# Designing a Helical Binder for a Mixed Greasy and Charged Surface

The target is Cytotoxin, from an unclassified Candidatus Omnitrophota; the sequence shown may be one domain of a longer protein. Its site poses a mixed chemical problem. Target residues V6, V7 and L8 on a strand, with Y12, F16, Y28, I31 and L35 on helices, offer nonpolar and aromatic surface. Around them stand charges of both signs: the acids E13, E25 and E29, and the bases K2, K4, K21, R24 and K36. A binder must bury the first group without leaving the second unsatisfied.

Target sequence: MKNKKVVLSKTYEKAFARLPKEIREAAYEKIAFFLKDPSHPSLRVKKIKGTSYVWEMSVTMNYRITLQIGEDEVILRTTGTHDILRTR

The starting binder is a 94-residue helical miniprotein.

Starting binder: MPLTSEDAARLIVRLLIGDEDDAREVIEAQRRYADGDDVDELLRVWAEGFRSGRLRRRLEENEDEIRRVLERYRDAGVSLAAIVLQVVIDLAQR

The two are predicted to dock like this:
Amino acid sequence: MKNKKVVLSKTYEKAFARLPKEIREAAYEKIAFFLKDPSHPSLRVKKIKGTSYVWEMSVTMNYRITLQIGEDEVILRTTGTHDILRTR
Amino acid sequence: MPLTSEDAARLIVRLLIGDEDDAREVIEAQRRYADGDDVDELLRVWAEGFRSGRLRRRLEENEDEIRRVLERYRDAGVSLAAIVLQVVIDLAQR
């Protein structure tokens, strides 16, 4: 991930700002860790069924980030609780 | 050209931060920052929270320019939380 541009969507920026403070702090660490070691088991990175390019990773037990991973870029799509992201 | 959190972070990193340990300090200090777009509060939280003499000196030396960057981007609709996140991203990719 070191050579990819990271883009925050407007949806992600709004959702991130609305996270509880402790979840934002965890997200900083998990995003940094993902960029250095995206395959680490603790991140639980998995492809979202029905897409070829959208992934989900864990921030905490209940909170997730969705990502698009392309050749030249990673887009942070949105974030929230598992339940909210499941209906989207 | 639209103002982005990525551009704000690049300016902040240039003015304030030299390595990954600095990014960790920014994250730790920002824990006390409330959910707002109050630039003065963010700068106060950083000034009180930075433990490294280098970071404190850089903040003091560049405070006016850092303030102008934060205010310009906030006024254009870029959240301060997103700027801090992008600082972390920039340093994690170095």

The complexes here are computer models and the outcomes are predictions drawn from them; nothing has been measured. Each design is compared with the template, the best-ranked design so far, and replaces it only by ranking higher.

## Helix 5 against the strand and the aromatic residues

The first design carries A81S/L85F/V88T, all on binder helix 5. It ranks lower than the template, which is kept. In the template, L85 sits among target residues L8, Y12, F16, Y28 and I31, while A81 packs against F16 and V88 against Y28. F85 keeps all of L85's contacts and adds L76, and T88 still meets Y28, but S81 loses F16. Elsewhere, S5 loses its hydrogen bond to E13, and I27 and Q30 lose Y28. Perhaps the bulkier ring at 85 disturbs the surrounding fit, though three mutations together leave this unproven.

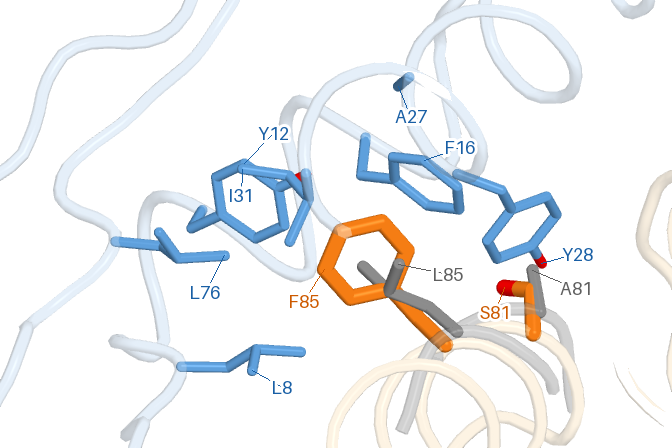
L85F and A81S beside target residues L8, Y12, F16, Y28 and I31, with old side chains gray, new ones orange and the target blue. The close-ups each come from a single predicted structure, whose polar contacts are dashed; the discussion ignores those that don't recur across predictions.

The next design pairs I27L on helix 2 with Q93R near the end of helix 5. It ranks far lower, and the template stays. Before the change, I27 packs against Y28, and the Q93 side chain hydrogen-bonds to the backbone of M1 and K4 while resting on L35. The model of the mutated complex is too uncertain for its contacts to be read. One plausible factor is charge: R93 would bring a positive group towards a stretch that already holds K2 and K4.

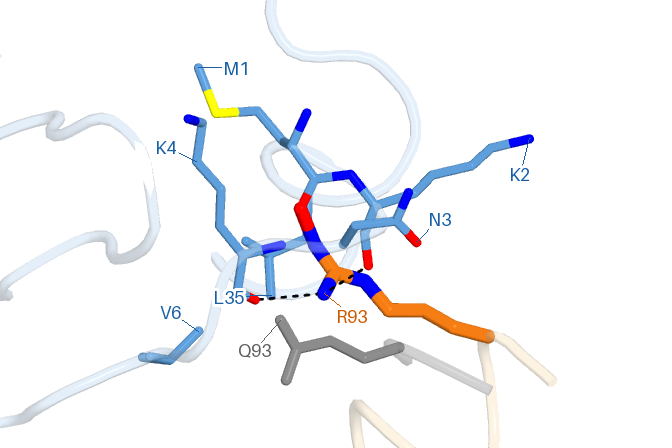
Q93R beside target residues M1, K2, K4 and L35.

L11E/Q86R follows, with one mutation on helix 1 and one on helix 5. This design ranks far higher and becomes the template. Position 11 has no steady target contact before or after. Q86 only grazes V6 and L8, whereas the R86 side chain hydrogen-bonds to the backbone of V6 and packs against L8. The longer, charged side chain probably helps by reaching a polar backbone group at the strand, but E11 may contribute in ways the contacts do not show.

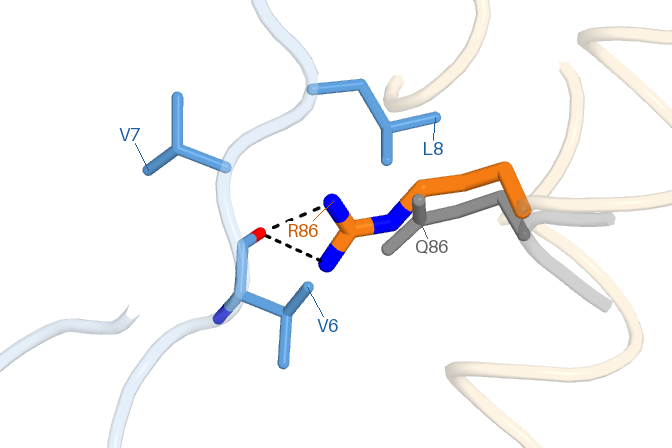
Q86R beside target residues V6, V7 and L8.

## Helix 2 and the end of helix 5

R31H/V84Q changes a helix 2 residue and a helix 5 residue. The result ranks far lower, so R31 and V84 remain. In the template, the R31 side chain forms salt bridges with E25 and E29, and its backbone hydrogen-bonds to K21. H31 does little more than brush E25. Q84 still packs against Y28, as V84 did, but I27 loses Y28 and E29, and Q30 loses Y28. Histidine is shorter than arginine and mostly uncharged at neutral pH, so it is likely a poor partner for two acids.

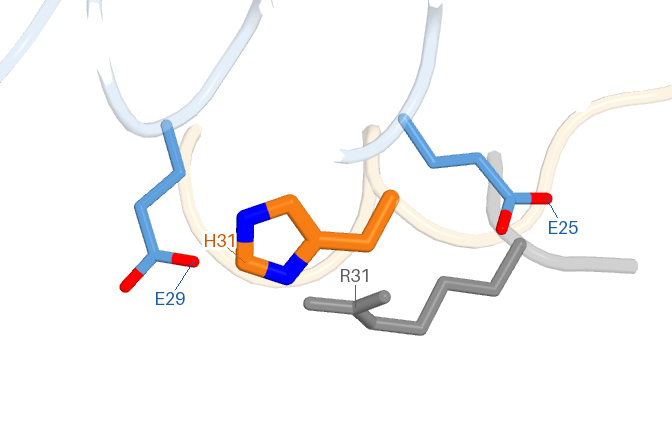
R31H beside target residues E25 and E29, with the old binder laid onto the new pose.

R31K/Q93W keeps a positive charge at 31 and places a large aromatic ring at 93. The design ranks lower, and the template is unchanged. K31 retains the backbone hydrogen bond to K21 and the salt bridge with E29, but loses the one with E25. W93 packs against M1, K2 and L35, yet gives up Q93's hydrogen bonds to the target backbone. Extra packing apparently does not repay those polar losses, though the two mutations cannot be separated.

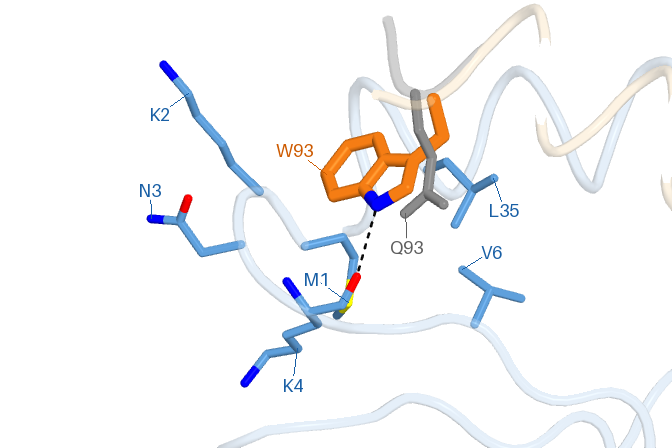
Q93W beside target residues M1, K2, K4 and L35.

I27L/Q93L returns to two positions already seen. Its rank is far lower, and neither mutation is carried forward. L27 keeps the same partners as I27, Y28 and E29. L93 still touches L35 but cannot make the hydrogen bonds of Q93 to the backbone of M1 and K4. Losing that polar match is the likelier cause, although the change of side-chain shape at 27 may also matter.

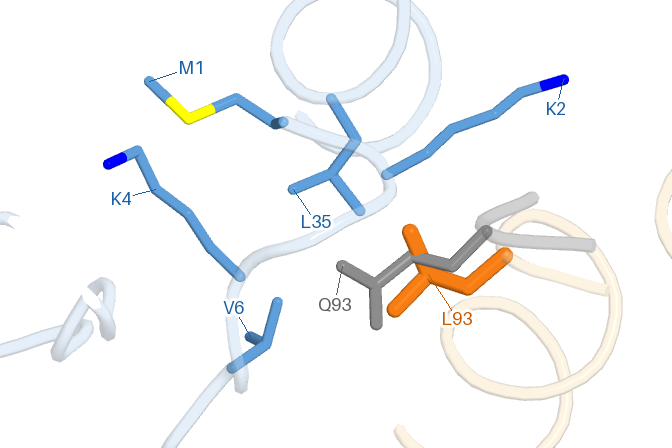
Q93L beside target residues M1, K2, K4 and L35.

A23V is a single mutation on helix 2. It ranks higher and becomes the new template. A23 has no steady contact with the target; V23 just reaches A32. The added nonpolar surface may help a little at this edge, but so faint a contact does not fully explain the gain.

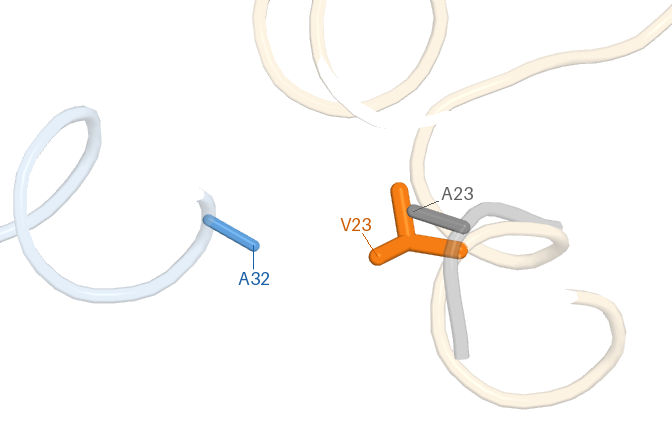
A23V beside target residue A32.

## The aromatic patch and its charged rim

R31Y/S79I/L85E alters helix 2, the loop before helix 5, and helix 5 itself. This design ranks far lower, leaving the template in place. Y31 packs against E25 and Y28 but loses the backbone hydrogen bond to K21. I79 gains packing against E13 and K14. E85 hydrogen-bonds to Y12 and still touches F16, Y28 and I31, but it loses L8, and E20 loses its salt bridge with K2. A likely penalty is the negative charge that E85 places among largely nonpolar neighbors.

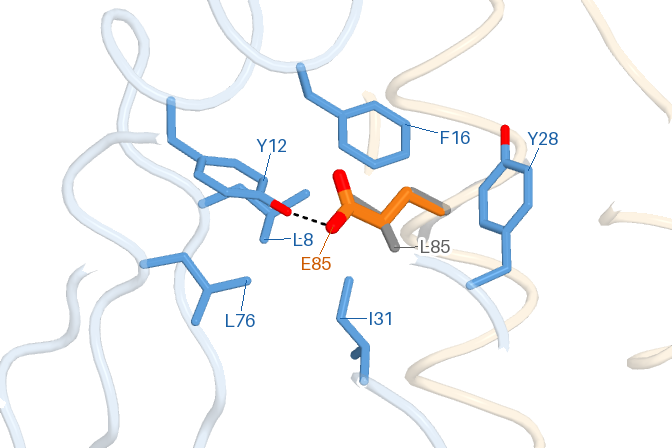
L85E beside target residues L8, Y12, F16, Y28 and I31.

I27T/A81Y shrinks the nonpolar surface on helix 2 and enlarges a side chain on helix 5. It ranks far lower, and the template holds. T27 keeps Y28 but loses E29. Y81 gains much: packing against F16, A17 and R24, and a hydrogen bond to R24. In the same model, however, D35 loses its salt bridge with R24, and R86 no longer packs against L8. The bulky tyrosine may gain its contacts at its neighbors' expense.

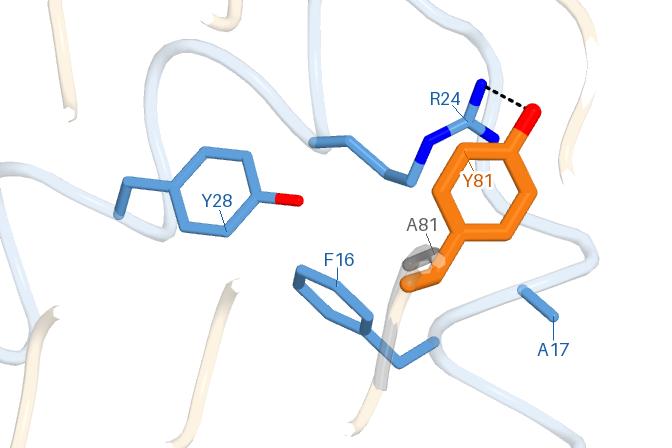
A81Y beside target residues F16, A17, R24 and Y28.

V88D, alone on helix 5, gives a cleaner comparison. The design ranks far lower, so V88 stays. V88 lightly touches Y28 and A32; D88 packs against Y28 but loses A32. I27 and Q30 also lose Y28, and E20 loses its salt bridge with K2, while R31 gains packing against Y28 and A34 gains contacts with K21 and R24. The simplest inference is that a charged carboxylate is costly to bury beside an aromatic ring and an alanine.

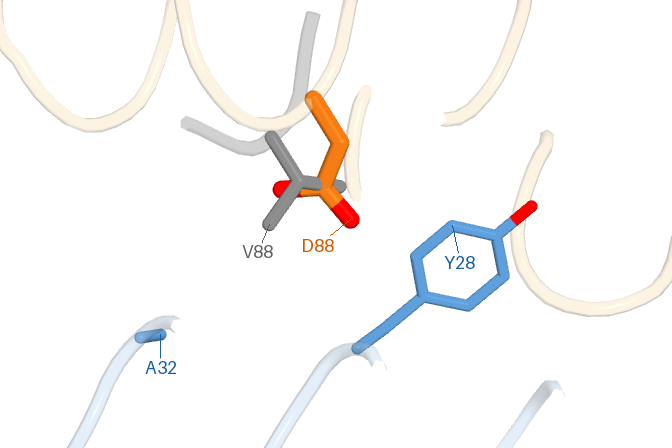
V88D beside target residues Y28 and A32.

## The loop after helix 2 and the facing end of helix 5

A34P/D37G/A81D combines two loop mutations with one on helix 5. It ranks higher and becomes the template. P34 lightly touches K21, where A34 had no steady contact; position 37 has none before or after. D81 keeps A81's packing against F16 and adds packing and a salt bridge with R24, while D35 gains packing against K21. Opposite charges at 81 and R24 offer one possible reason, but the loop mutations could matter as much.

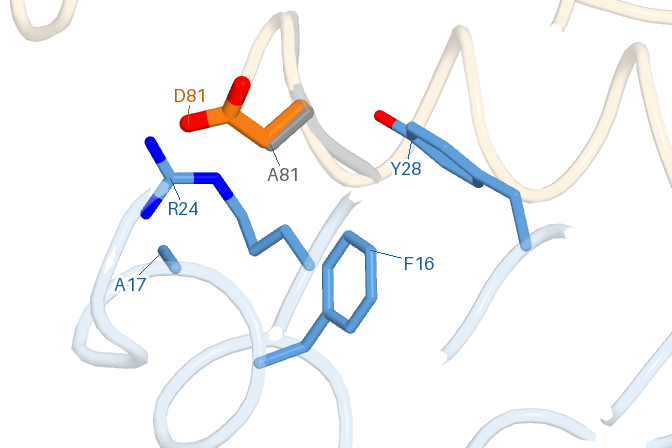
A81D beside target residues F16, A17, R24 and Y28.

D35E lengthens an acidic side chain in that loop. The design ranks about level with the template, which is retained. E35 preserves the salt bridge with R24 but loses the packing against K21, while E20 gains a salt bridge with K36. Keeping the negative charge probably matters more here than the exact length.

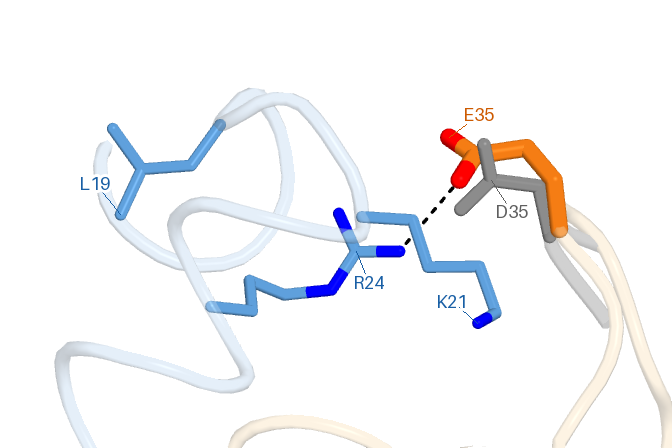
D35E beside target residues K21 and R24.

P34E/I89T changes the loop and the nonpolar face of helix 5. It ranks far lower, and both original residues stay. P34's light touch on K21 disappears with E34. I89 packs against V6, L8, I31 and L35; T89 keeps only L35. L85 also loses I31, and Q93 loses its hydrogen bond to the backbone of K2. The smaller, more polar threonine likely fills this nonpolar groove poorly.

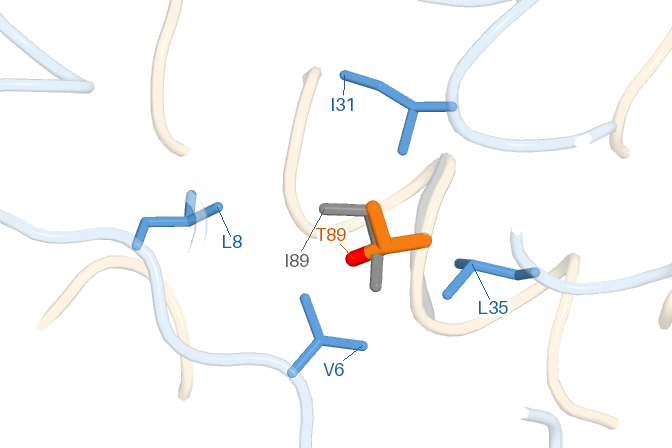
I89T beside target residues V6, L8, I31 and L35.

D81A restores the small residue at 81 while leaving P34 and G37 in place. Its rank is essentially unchanged, so the template stands. A81 loses the packing and salt bridge with R24, keeps F16 and gains A17. In this setting, then, the salt bridge seems to add little, perhaps because D35 already pairs with R24.

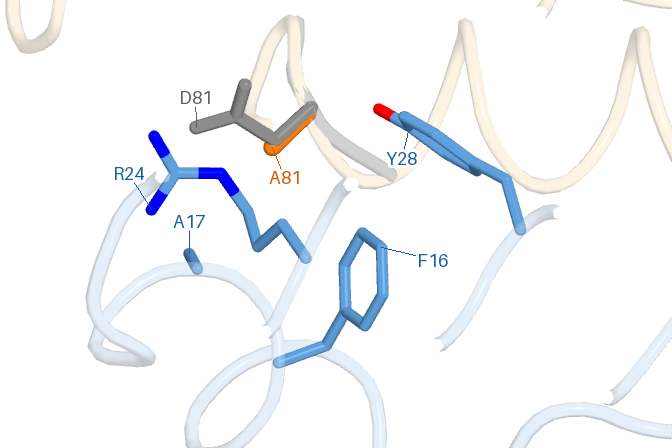
D81A beside target residues F16, A17, R24 and Y28.

## Returning to the core and its edge

R31Y/D35E/V88M spans helix 2, the loop and helix 5. The design ranks far lower, and the template is kept. There, R31 pairs with E29 and its backbone hydrogen-bonds to K21, D35 pairs with R24, and V88 packs against Y28. The mutated complex is not modeled reliably enough to say what replaces these contacts. Tyrosine's lack of positive charge at 31 is one possible cause.

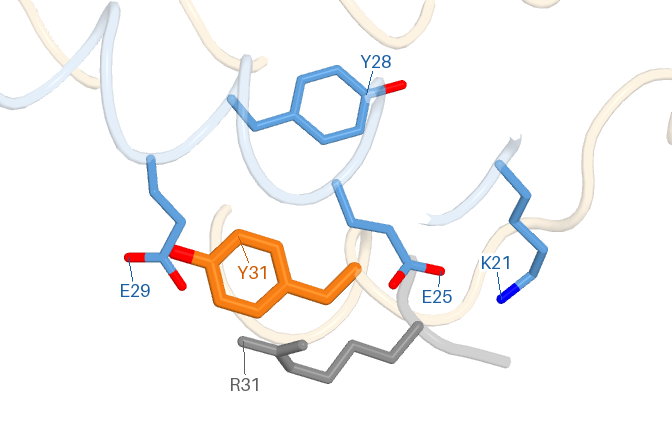
R31Y beside target residues K21, E25, Y28 and E29, with the variant laid onto the earlier design's pose.

L85N/I89A trims two nonpolar side chains on helix 5. This ranks far lower, and both are left as they were. N85 gains a hydrogen bond to Y12 but loses I31; A89 barely meets L35 and loses V6, L8 and I31. E20 gains K36 and A92 gains L35, but Q93 loses its bond to the K2 backbone. The reduced nonpolar surface is a reasonable explanation, shared between the two mutations.

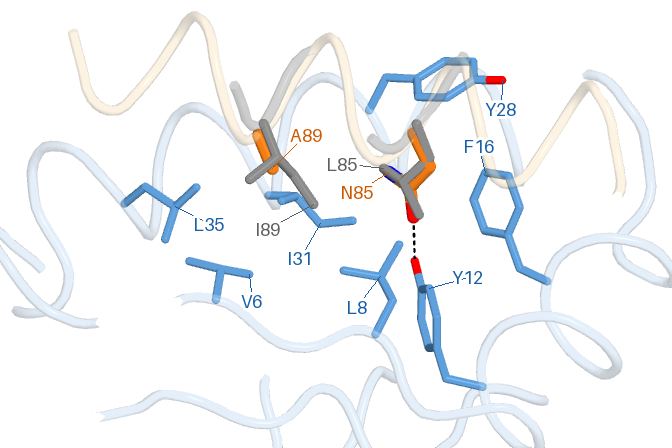
L85N and I89A beside target residues V6, L8, Y12, F16, Y28, I31 and L35.

A92R places a long, charged side chain near the end of helix 5. It ranks about the same, so A92 remains. R92 hydrogen-bonds to the backbone of A32 and packs against L35 and K36, but its charge lies close to that of K36, and Q93 loses its bond to the K2 backbone. These gains and losses may roughly cancel.

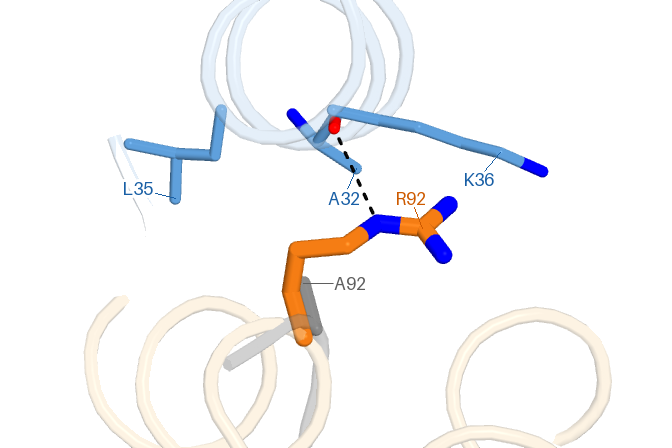
A92R beside target residues A32, L35 and K36.

## What this target wants from a binder

The best design is the template that carries L11E/Q86R, A23V and A34P/D37G/A81D. It ranks far higher than the starting binder.

Final binder: MPLTSEDAAREIVRLLIGDEDDVREVIEAQRRYPDGGDVDELLRVWAEGFRSGRLRRRLEENEDEIRRVLERYRDAGVSLDAIVLRVVIDLAQR

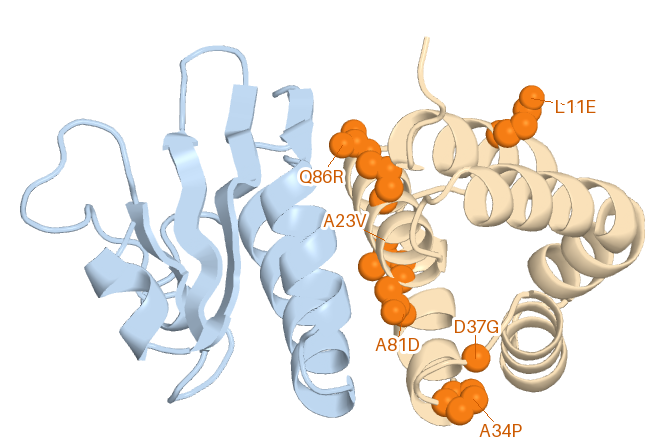
The whole final complex, with the target pale blue, the binder pale orange and the side chains that differ from the start shown as orange spheres.

The predictions favor a nonpolar ridge on helix 5. L85 meets L8, Y12, F16, Y28 and I31, and I89 covers V6, L8, I31 and L35. Every replacement tried at either position ranks lower, though always alongside other mutations. At 88, beside Y28, valine is favored, and aspartate alone is enough to lower the rank greatly.

Polar groups belong at the edges. Q93 suits the target's exposed backbone near M1, K2 and K4 better, it seems, than arginine, tryptophan or leucine, though each was tested with a partner mutation. R86 is a promising reach to the V6 backbone, its credit shared with E11. On helix 2, arginine at 31 faces E25 and E29, and no design that replaces it ranks higher. I27, against Y28 and E29, is likewise best left alone on present evidence. In the loop, an acid at 35 suits R24, and aspartate and glutamate perform alike there.

Some positions are more forgiving: 81 accepts alanine or aspartate in the final setting, and 92 accepts alanine or arginine. What to avoid is charge or lost bulk in the nonpolar center, and new packing bought by giving up hydrogen bonds to the target's backbone.